The target was carbon monoxide dehydrogenase from Alkalicoccus, possibly a single domain of it.

Target sequence: MIHGNGKITLPGRRAAIMDQLQDPDVLKESMMGCRKLTELEKNKYQAELEIGVPGVKGVYEAVLTIEEGEYPKRCQMLVQGEGKPGSVEAAGEIKLTSRKNGETLLHYSYTASVQGTVASLGKPVLNGAAKVIINDFFKKAKKEIVKDQKENSS

Starting minibinder sequence: NKKKEKKEKKLVKLVPIAFINLIIFLLALIILFAASGGKISKEQFEKFIEEFKKQQDKEFKKFKEAMKQ

This is the structural model for those sequences.
Amino acid sequence: MIHGNGKITLPGRRAAIMDQLQDPDVLKESMMGCRKLTELEKNKYQAELEIGVPGVKGVYEAVLTIEEGEYPKRCQMLVQGEGKPGSVEAAGEIKLTSRKNGETLLHYSYTASVQGTVASLGKPVLNGAAKVIINDFFKKAKKEIVKDQKENSS
Amino acid sequence: NKKKEKKEKKLVKLVPIAFINLIIFLLALIILFAASGGKISKEQFEKFIEEFKKQQDKEFKKFKEAMKQ
């Protein structure tokens, strides 16, 4: 099972962050390769995703479930993706703590199971790759927050 | 305060994208592994990670441009 955790400080209050996590328009915009997003019920969505790299693409069906925890402090996201080459089940948890300066400290954790021959890569390789991808995204996000504050200050 | 609040709402949208991108990365890796017959070299794996990071950067630039409007 793939697993990891981390933390990042974000601008804004816990409620604003939590509301974005549950916004279906934000979810649709966030899904790279999404061809169709259907709300099955409150906080549960089915997506058709065309995923891959140039020359090697496939289609997956994914079900995203958002489980509300203690608002606005906690939220869980569950994703199940299935296609011909294999499947993924993943869970993410977010914990939000208020900072004195009006910022929010976000603690995140995740687990994921992959099924198929890809599992032969082993946990250390899969964990390392997952950490690289998540850290790369949050690093870029933090840079944009800092850059954006600098532009507004001038 | 309204301008600051609107900007905060735009910036916090990045959080769900991070988790979704992890899921998309894992699905893409499964596809690559199946297409390669269940074996990839260390070099192919590293190239895949770098290509995915480039796609992630491209999507982030699109999101950034949308946030300016």

All structures and binding effects here were computed, and only experiments could confirm them.

We begin with Lys7→Glu/Glu8→Gly, which ranked about level with the starting design. In the binder's first helix, Lys7 had rested against the target's Asp148 and Asn152, and Glu8 against its Gly12. The new glutamate only grazed Asn152, and the glycine had no lasting contact. Since these contacts were given up at no apparent cost, this end of the helix probably contributed little. The starting design remained the incumbent, the best so far and the parent of the next design.

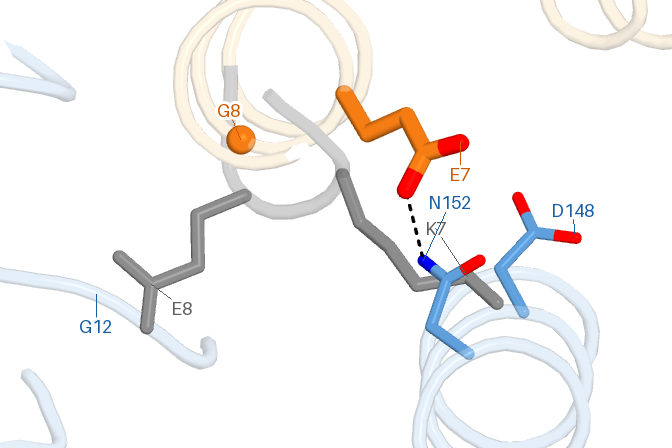
Lys7→Glu/Glu8→Gly beside the target's Gly12, Asp148 and Asn152, with old side chains in gray, new ones in orange and target residues in blue. Dashes in these pictures mark polar contacts in a single prediction; only those that persist from model to model count as bonds in the text.

Leu22→Tyr/Phe60→Trp ranked lower and was dropped. Leu22 had fitted among the target's Tyr110, Ala130 and Ile134, while Phe60, in the second helix, had lain against its Phe137, Ala141 and Glu144. The mutant could not be placed on the target with confidence, so there were no new contacts to inspect. Both side chains grew, and either might have been too large for its site.

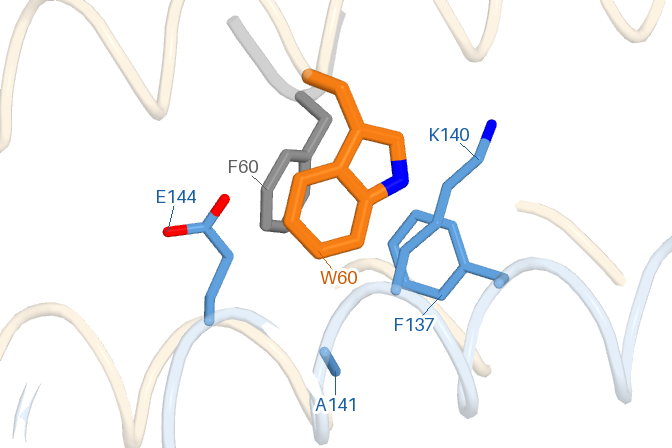
Phe60→Trp with the target's Phe137, Lys140, Ala141 and Glu144.

Val12→Met left the ranking essentially unchanged and was not kept. Valine had touched the target's Ile17 and Gln20, whereas methionine touched its Ala16 and Ile17. Further along, the binder's Phe19 lost contact with the target's Ile94 and Tyr108. The longer, more flexible side chain seemed to trade one modest patch for another.

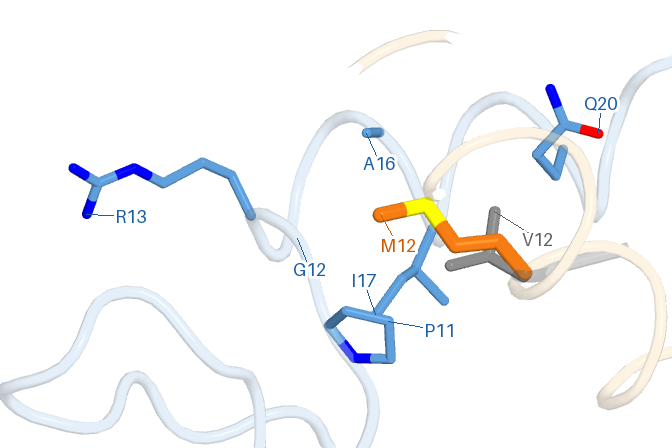
Val12→Met near the target's Ala16, Ile17 and Gln20.

With Ile17→Leu, the design again ranked alongside the incumbent. Both isomers sat against the target's Ser30 and Phe137, and the binder's Gln55 picked up a contact with the target's Met32. Moving the branch point of this hydrophobic side chain made no evident difference here, and the incumbent stood.

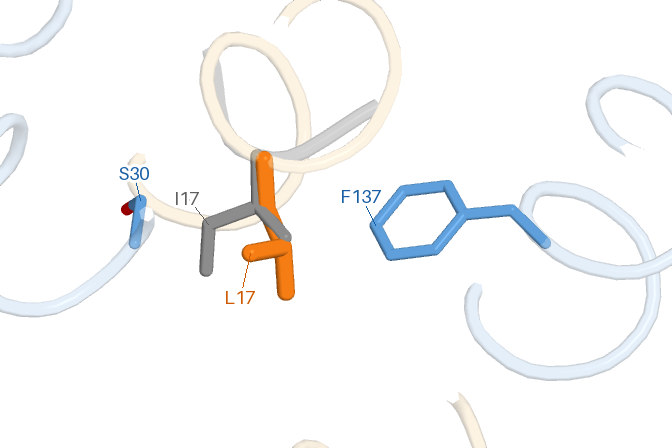
Ile17→Leu beside the target's Ser30 and Phe137.

The pair Leu14→Ile/Gln56→Lys ranked below the incumbent and was discarded. Leu14 had lain on the target's Phe137 and Ala141. From the second helix, Gln56 had also touched Phe137 while hydrogen bonding to the target's Asp136. No reliable complex emerged for the mutant. Lysine might seem a natural partner for aspartate, but it differs from glutamine in reach and cannot accept hydrogen bonds, while isoleucine crowds the helix backbone more than leucine does. Either change could have been responsible.

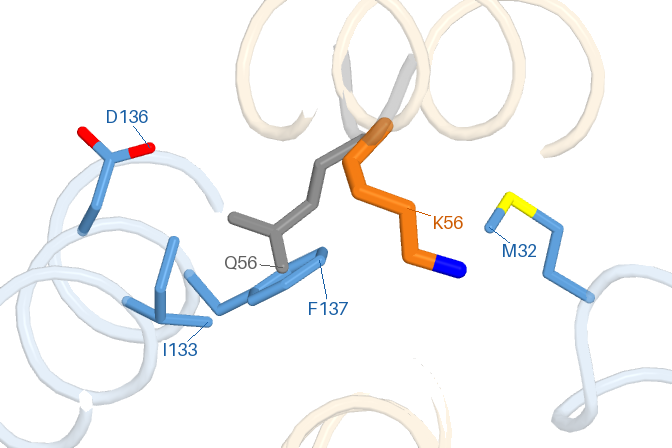
Gln56→Lys with the target's Met32, Ile133, Asp136 and Phe137.

Ile23→Val/Phe33→Val ranked far higher and became the incumbent. Ile23 had met the target's strands at Val79 and Ala90, and the smaller valine met them at Val79 and Val88. Phe33 had covered the target's Thr117, Val118 and Leu121, whereas valine only brushed Thr117.

The binder also shifted as a whole. Its Leu14, Val15 and Pro16 gained contacts with the target's Leu21, Ile94 and Met77, respectively, while its Lys7, Leu11 and Val12 each lost one. Removing bulk may have let the first helix settle more comfortably, although neither mutation could be credited separately.

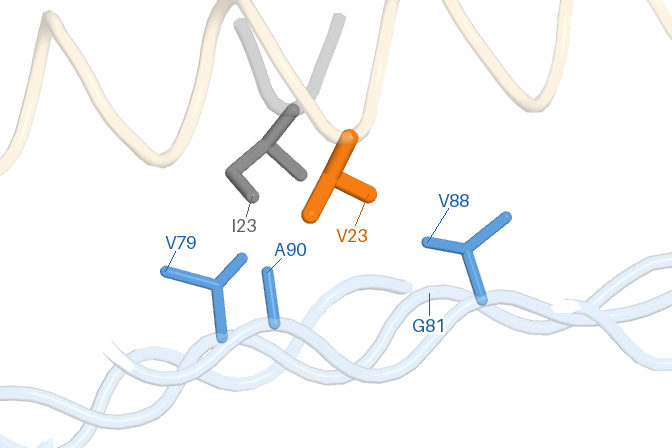
Ile23→Val against the target's Val79, Gly81, Val88 and Ala90.

On this new background, Val12→Leu ranked neither higher nor lower, and valine stayed. In the shifted pose, valine had touched the target's Val26, while leucine reached its Ile17 and Gln20. Nearby contacts rearranged too, with the binder's Leu11 regaining the target's Ile145 and its Leu14 losing the target's Leu21. As with methionine, extra hydrophobic bulk at position 12 brought no clear benefit.

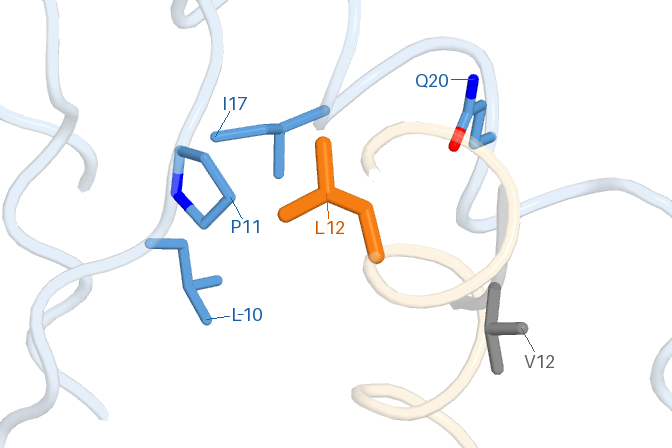
Val12→Leu near the target's Leu10, Pro11, Ile17 and Gln20, with the old binder superimposed on the new pose.

Next, Pro16→Ala/Phe60→Met ranked lower, leaving the incumbent in place. Proline had nestled against the target's Leu64, Ile66 and Met77, but alanine made only glancing contact with Met77. Met60 kept the same target neighbors as phenylalanine: Phe137, Lys140, Ala141 and Glu144. Alanine usually suits a helix better than proline, yet here the proline ring may have been useful hydrophobic filling. Losing the aromatic ring at position 60 could also have mattered.

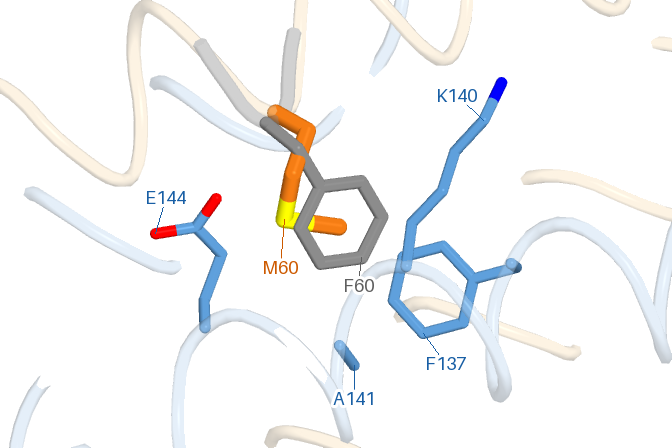
Phe60→Met with the target's Phe137, Lys140, Ala141 and Glu144.

Val23→Pro/Leu26→Gln ranked far lower and was set aside. Val23 had contacted the target's Val79 and Val88, and Leu26 its Ile2 and Val88. The mutant had no trustworthy placement. Proline removes a backbone hydrogen bond donor in the middle of the helix, and glutamine brings a polar amide to a greasy surface, so both were plausible causes.

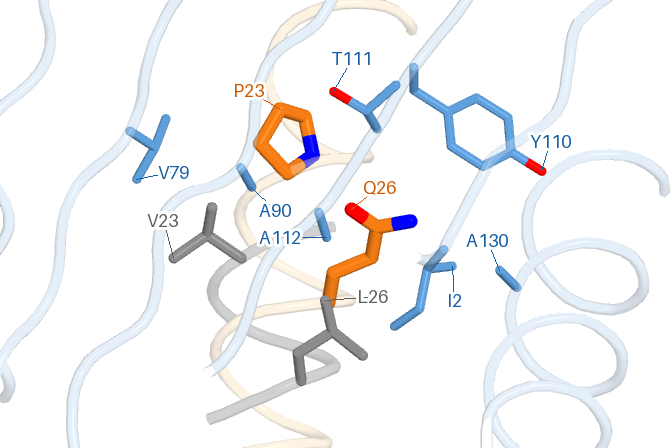
Val23→Pro/Leu26→Gln near the target's Ile2, Val79, Ala90, Tyr110 and Ala130.

For Lys39→Leu/Phe48→Leu, the ranking came out much lower, and neither mutation was retained. Lys39, in the binder's loop, had only skimmed the target's Ser120, and leucine there found no steady partner. Position 48 grazed the target's Val53 both before and after. These faint contacts did not explain so large a fall. The binder's Leu14, Ile17 and Phe19 each lost a contact, so perhaps the mutations disturbed how its two helices held together.

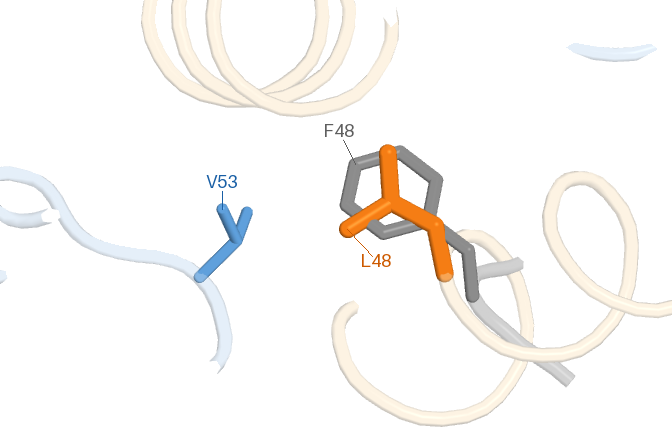
Phe48→Leu beside the target's Val53.

Ala34→Gln ranked higher and took over as the incumbent. Near the end of the first helix, alanine had lacked a consistent target contact. Glutamine reached the target's Pro85 and Thr117 and formed a hydrogen bond to the backbone of Pro85. The binder's Leu27 also gained packing and a backbone hydrogen bond with the target's Tyr60. As a lone mutation, this one could take the credit, probably because its amide was long enough to reach a backbone carbonyl in the target's loop.

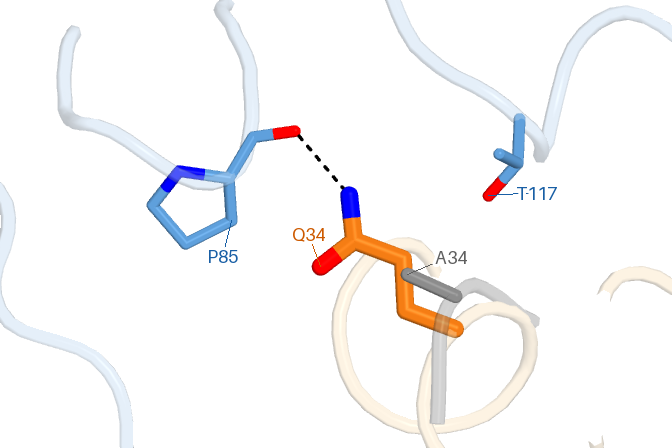
Ala34→Gln with the target's Pro85 and Thr117.

Ala18→Leu/Ile49→Tyr ranked far below that design and went no further. Ala18 had sat against the target's Phe137 and Phe138, and Ile49, in the second helix, against its Ala129. The modelled complex was too uncertain to read. An alanine already touching two aromatic rings may have had little room to grow, though the bulky tyrosine could equally have disrupted the fit.

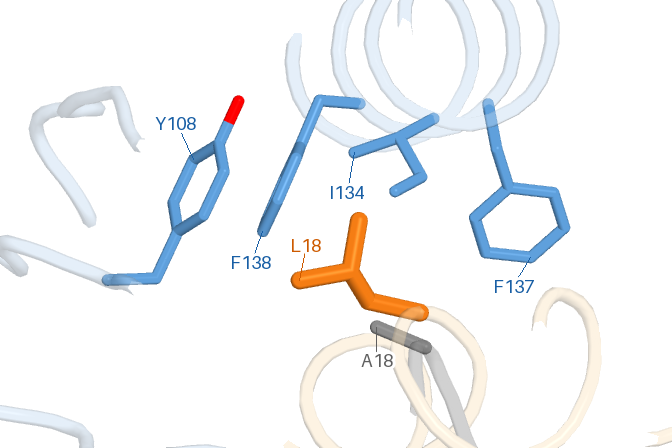
Ala18→Leu among the target's Tyr108, Ile134, Phe137 and Phe138.

With Ile17→Leu/Leu26→Phe, the design ranked higher, and both mutations were carried forward. Ile17 had touched only the target's Phe137 in the incumbent, and leucine added its Leu27 and Met31. Phe26 preserved leucine's contacts with the target's Ile2, Val88 and Val114 and extended to its Leu126 and Ala130. The ring appeared to fill a hydrophobic pocket more completely. Ile17→Leu alone had been neutral, which pointed toward Phe26, but that comparison came before the pose shifted, so leucine may have helped too.

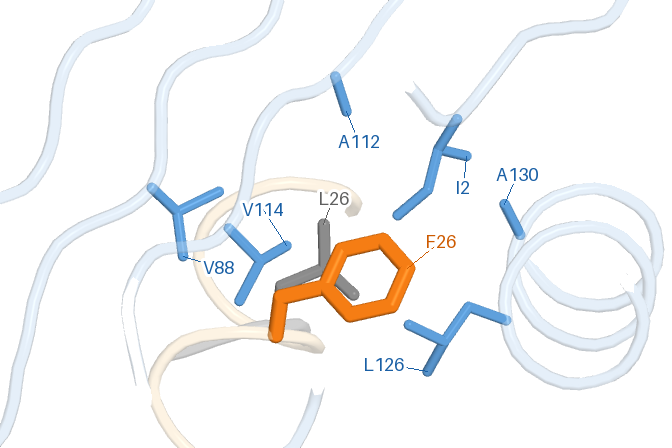
Leu26→Phe among the target's Ile2, Val88, Ala112, Val114, Leu126 and Ala130.

Lys10→Met ranked lower and was not adopted. Lysine had made just fleeting contact with the target's Asp148, and methionine held no steady contact. The pose moved, and the binder's Leu17, Ile20 and Ile24 lost their contacts with the target's Leu27, Met31 and Met32, respectively. A loose attraction between lysine and aspartate might have helped position the helix, but the local contacts alone did not account for the result.

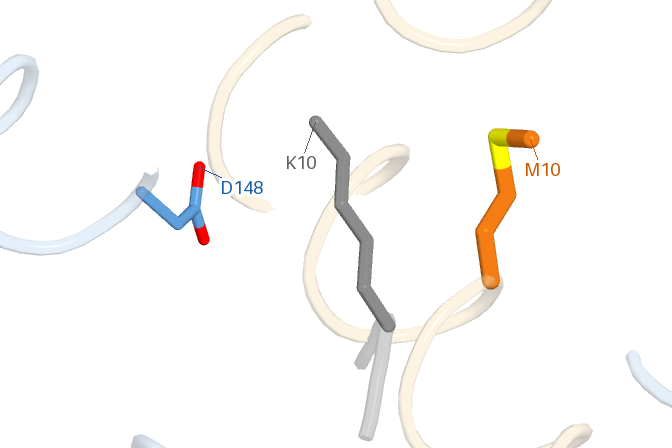
Lys10→Met near the target's Asp148.

The combination Gln34→Met/Lys53→Phe ranked much lower, so the incumbent held. Methionine still touched the target's Pro85 but could not reproduce glutamine's hydrogen bond. Lys53 had lain against the target's Asp136, with its backbone hydrogen bonded to the target's Lys140. Phenylalanine spread over the target's Val132, Ile133 and Asp136, and that bond disappeared. The binder's Phe45 and Ile49 also lost touch with the target's Ala129. The two missing hydrogen bonds and a displaced second helix could all have contributed.

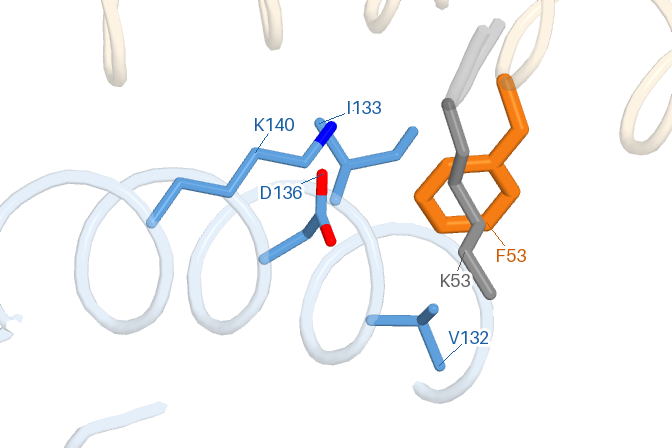
Lys53→Phe with the target's Val132, Ile133, Asp136 and Lys140.

Lys53→Met on its own ranked about the same as the incumbent, which kept its lysine. Methionine maintained the contact with the target's Asp136 and the backbone bond to its Lys140, and added its Val132. A positive charge at position 53 therefore seemed dispensable. The preceding fall more likely came from the rigid ring, the loss of Gln34, or both.

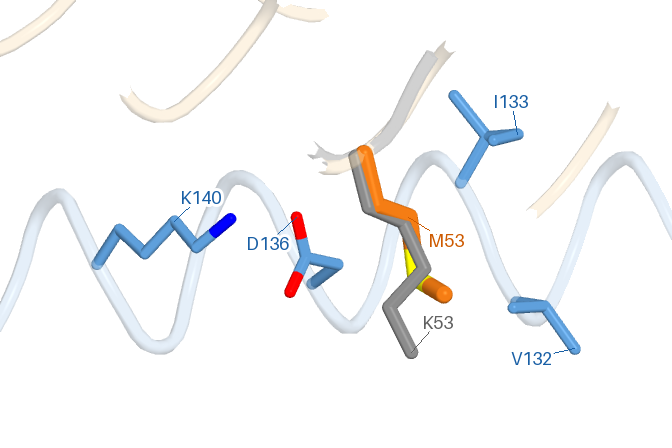
Lys53→Met with the target's Val132, Ile133, Asp136 and Lys140.

Gln55→Lys/Asp57→Lys also ranked level, and the incumbent was unchanged. Position 55 touched the target's Met32 with either side chain. Asp57 had formed a salt bridge with the target's Lys140, and lysine kept the contact without the bridge. Meanwhile, the binder's Glu59 gained a hydrogen bond to the backbone of the target's Met32. The salt bridge was apparently expendable, though a compensating gain could not be excluded.

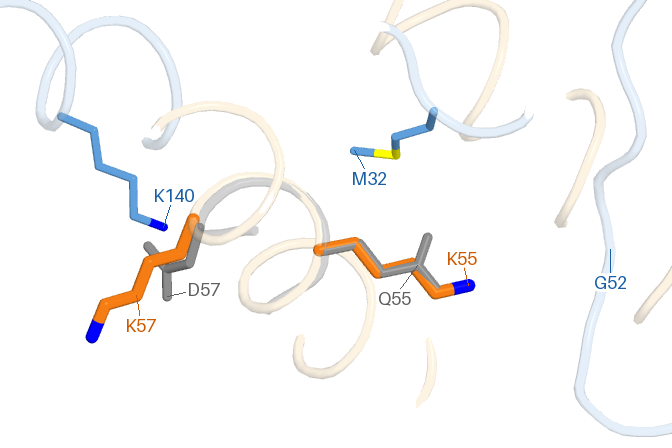
Gln55→Lys/Asp57→Lys with the target's Met32, Gly52 and Lys140.

The best design overall carried Ile17→Leu/Ile23→Val/Leu26→Phe/Phe33→Val/Ala34→Gln. It ranked far higher than the start, and its interface was predicted with confidence.

Final minibinder sequence: NKKKEKKEKKLVKLVPLAFINLVIFFLALIILVQASGGKISKEQFEKFIEEFKKQQDKEFKKFKEAMKQ

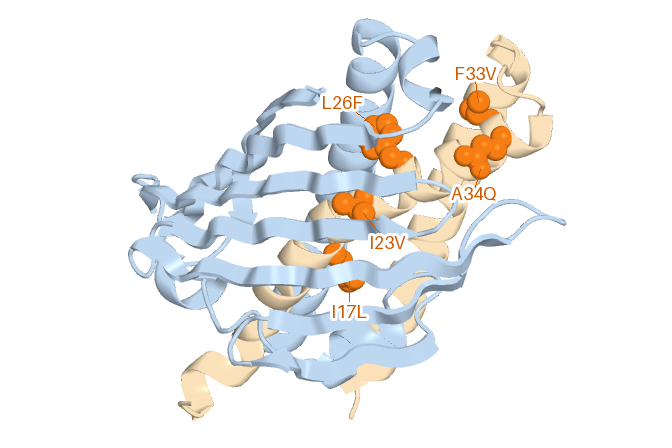
The final complex, with the target in pale blue, the binder in pale orange and side chains that differ from the start as orange spheres.

Taken together, the predictions favored a hydrophobic first helix with side chains sized to each site. On the binder, that meant valine at 23 against the target's strands, valine at 33, phenylalanine at 26 in the pocket between the target's Ile2 and Leu126, and leucine at 17. Leu14, Pro16, Ala18 and Leu22 looked worth preserving, although each was only changed as part of a pair. The binder's Phe19, Ile20, Ile24, Leu27, Ile30 and Ile31 supplied further packing but went untested.

At the edge, the predictions favored the binder's Gln34, hydrogen bonded to the backbone of the target's Pro85. From the second helix, they supported keeping Phe60 against the target's Phe137 and Gln56 bonded to its Asp136. Binder positions 7, 8, 12, 55 and 57 tolerated the changes tried, and 53 accepted lysine or methionine.

Designs fared worse in the predictions when they included extra bulk at binder positions 18, 22, 49 or 60, proline at 23 with a polar residue at 26, or hydrophobic replacements for Lys10 or for Lys39 together with a smaller residue at 48. Overall, the computed rankings favored a close hydrophobic fit with well-placed hydrogen bonds at its rim.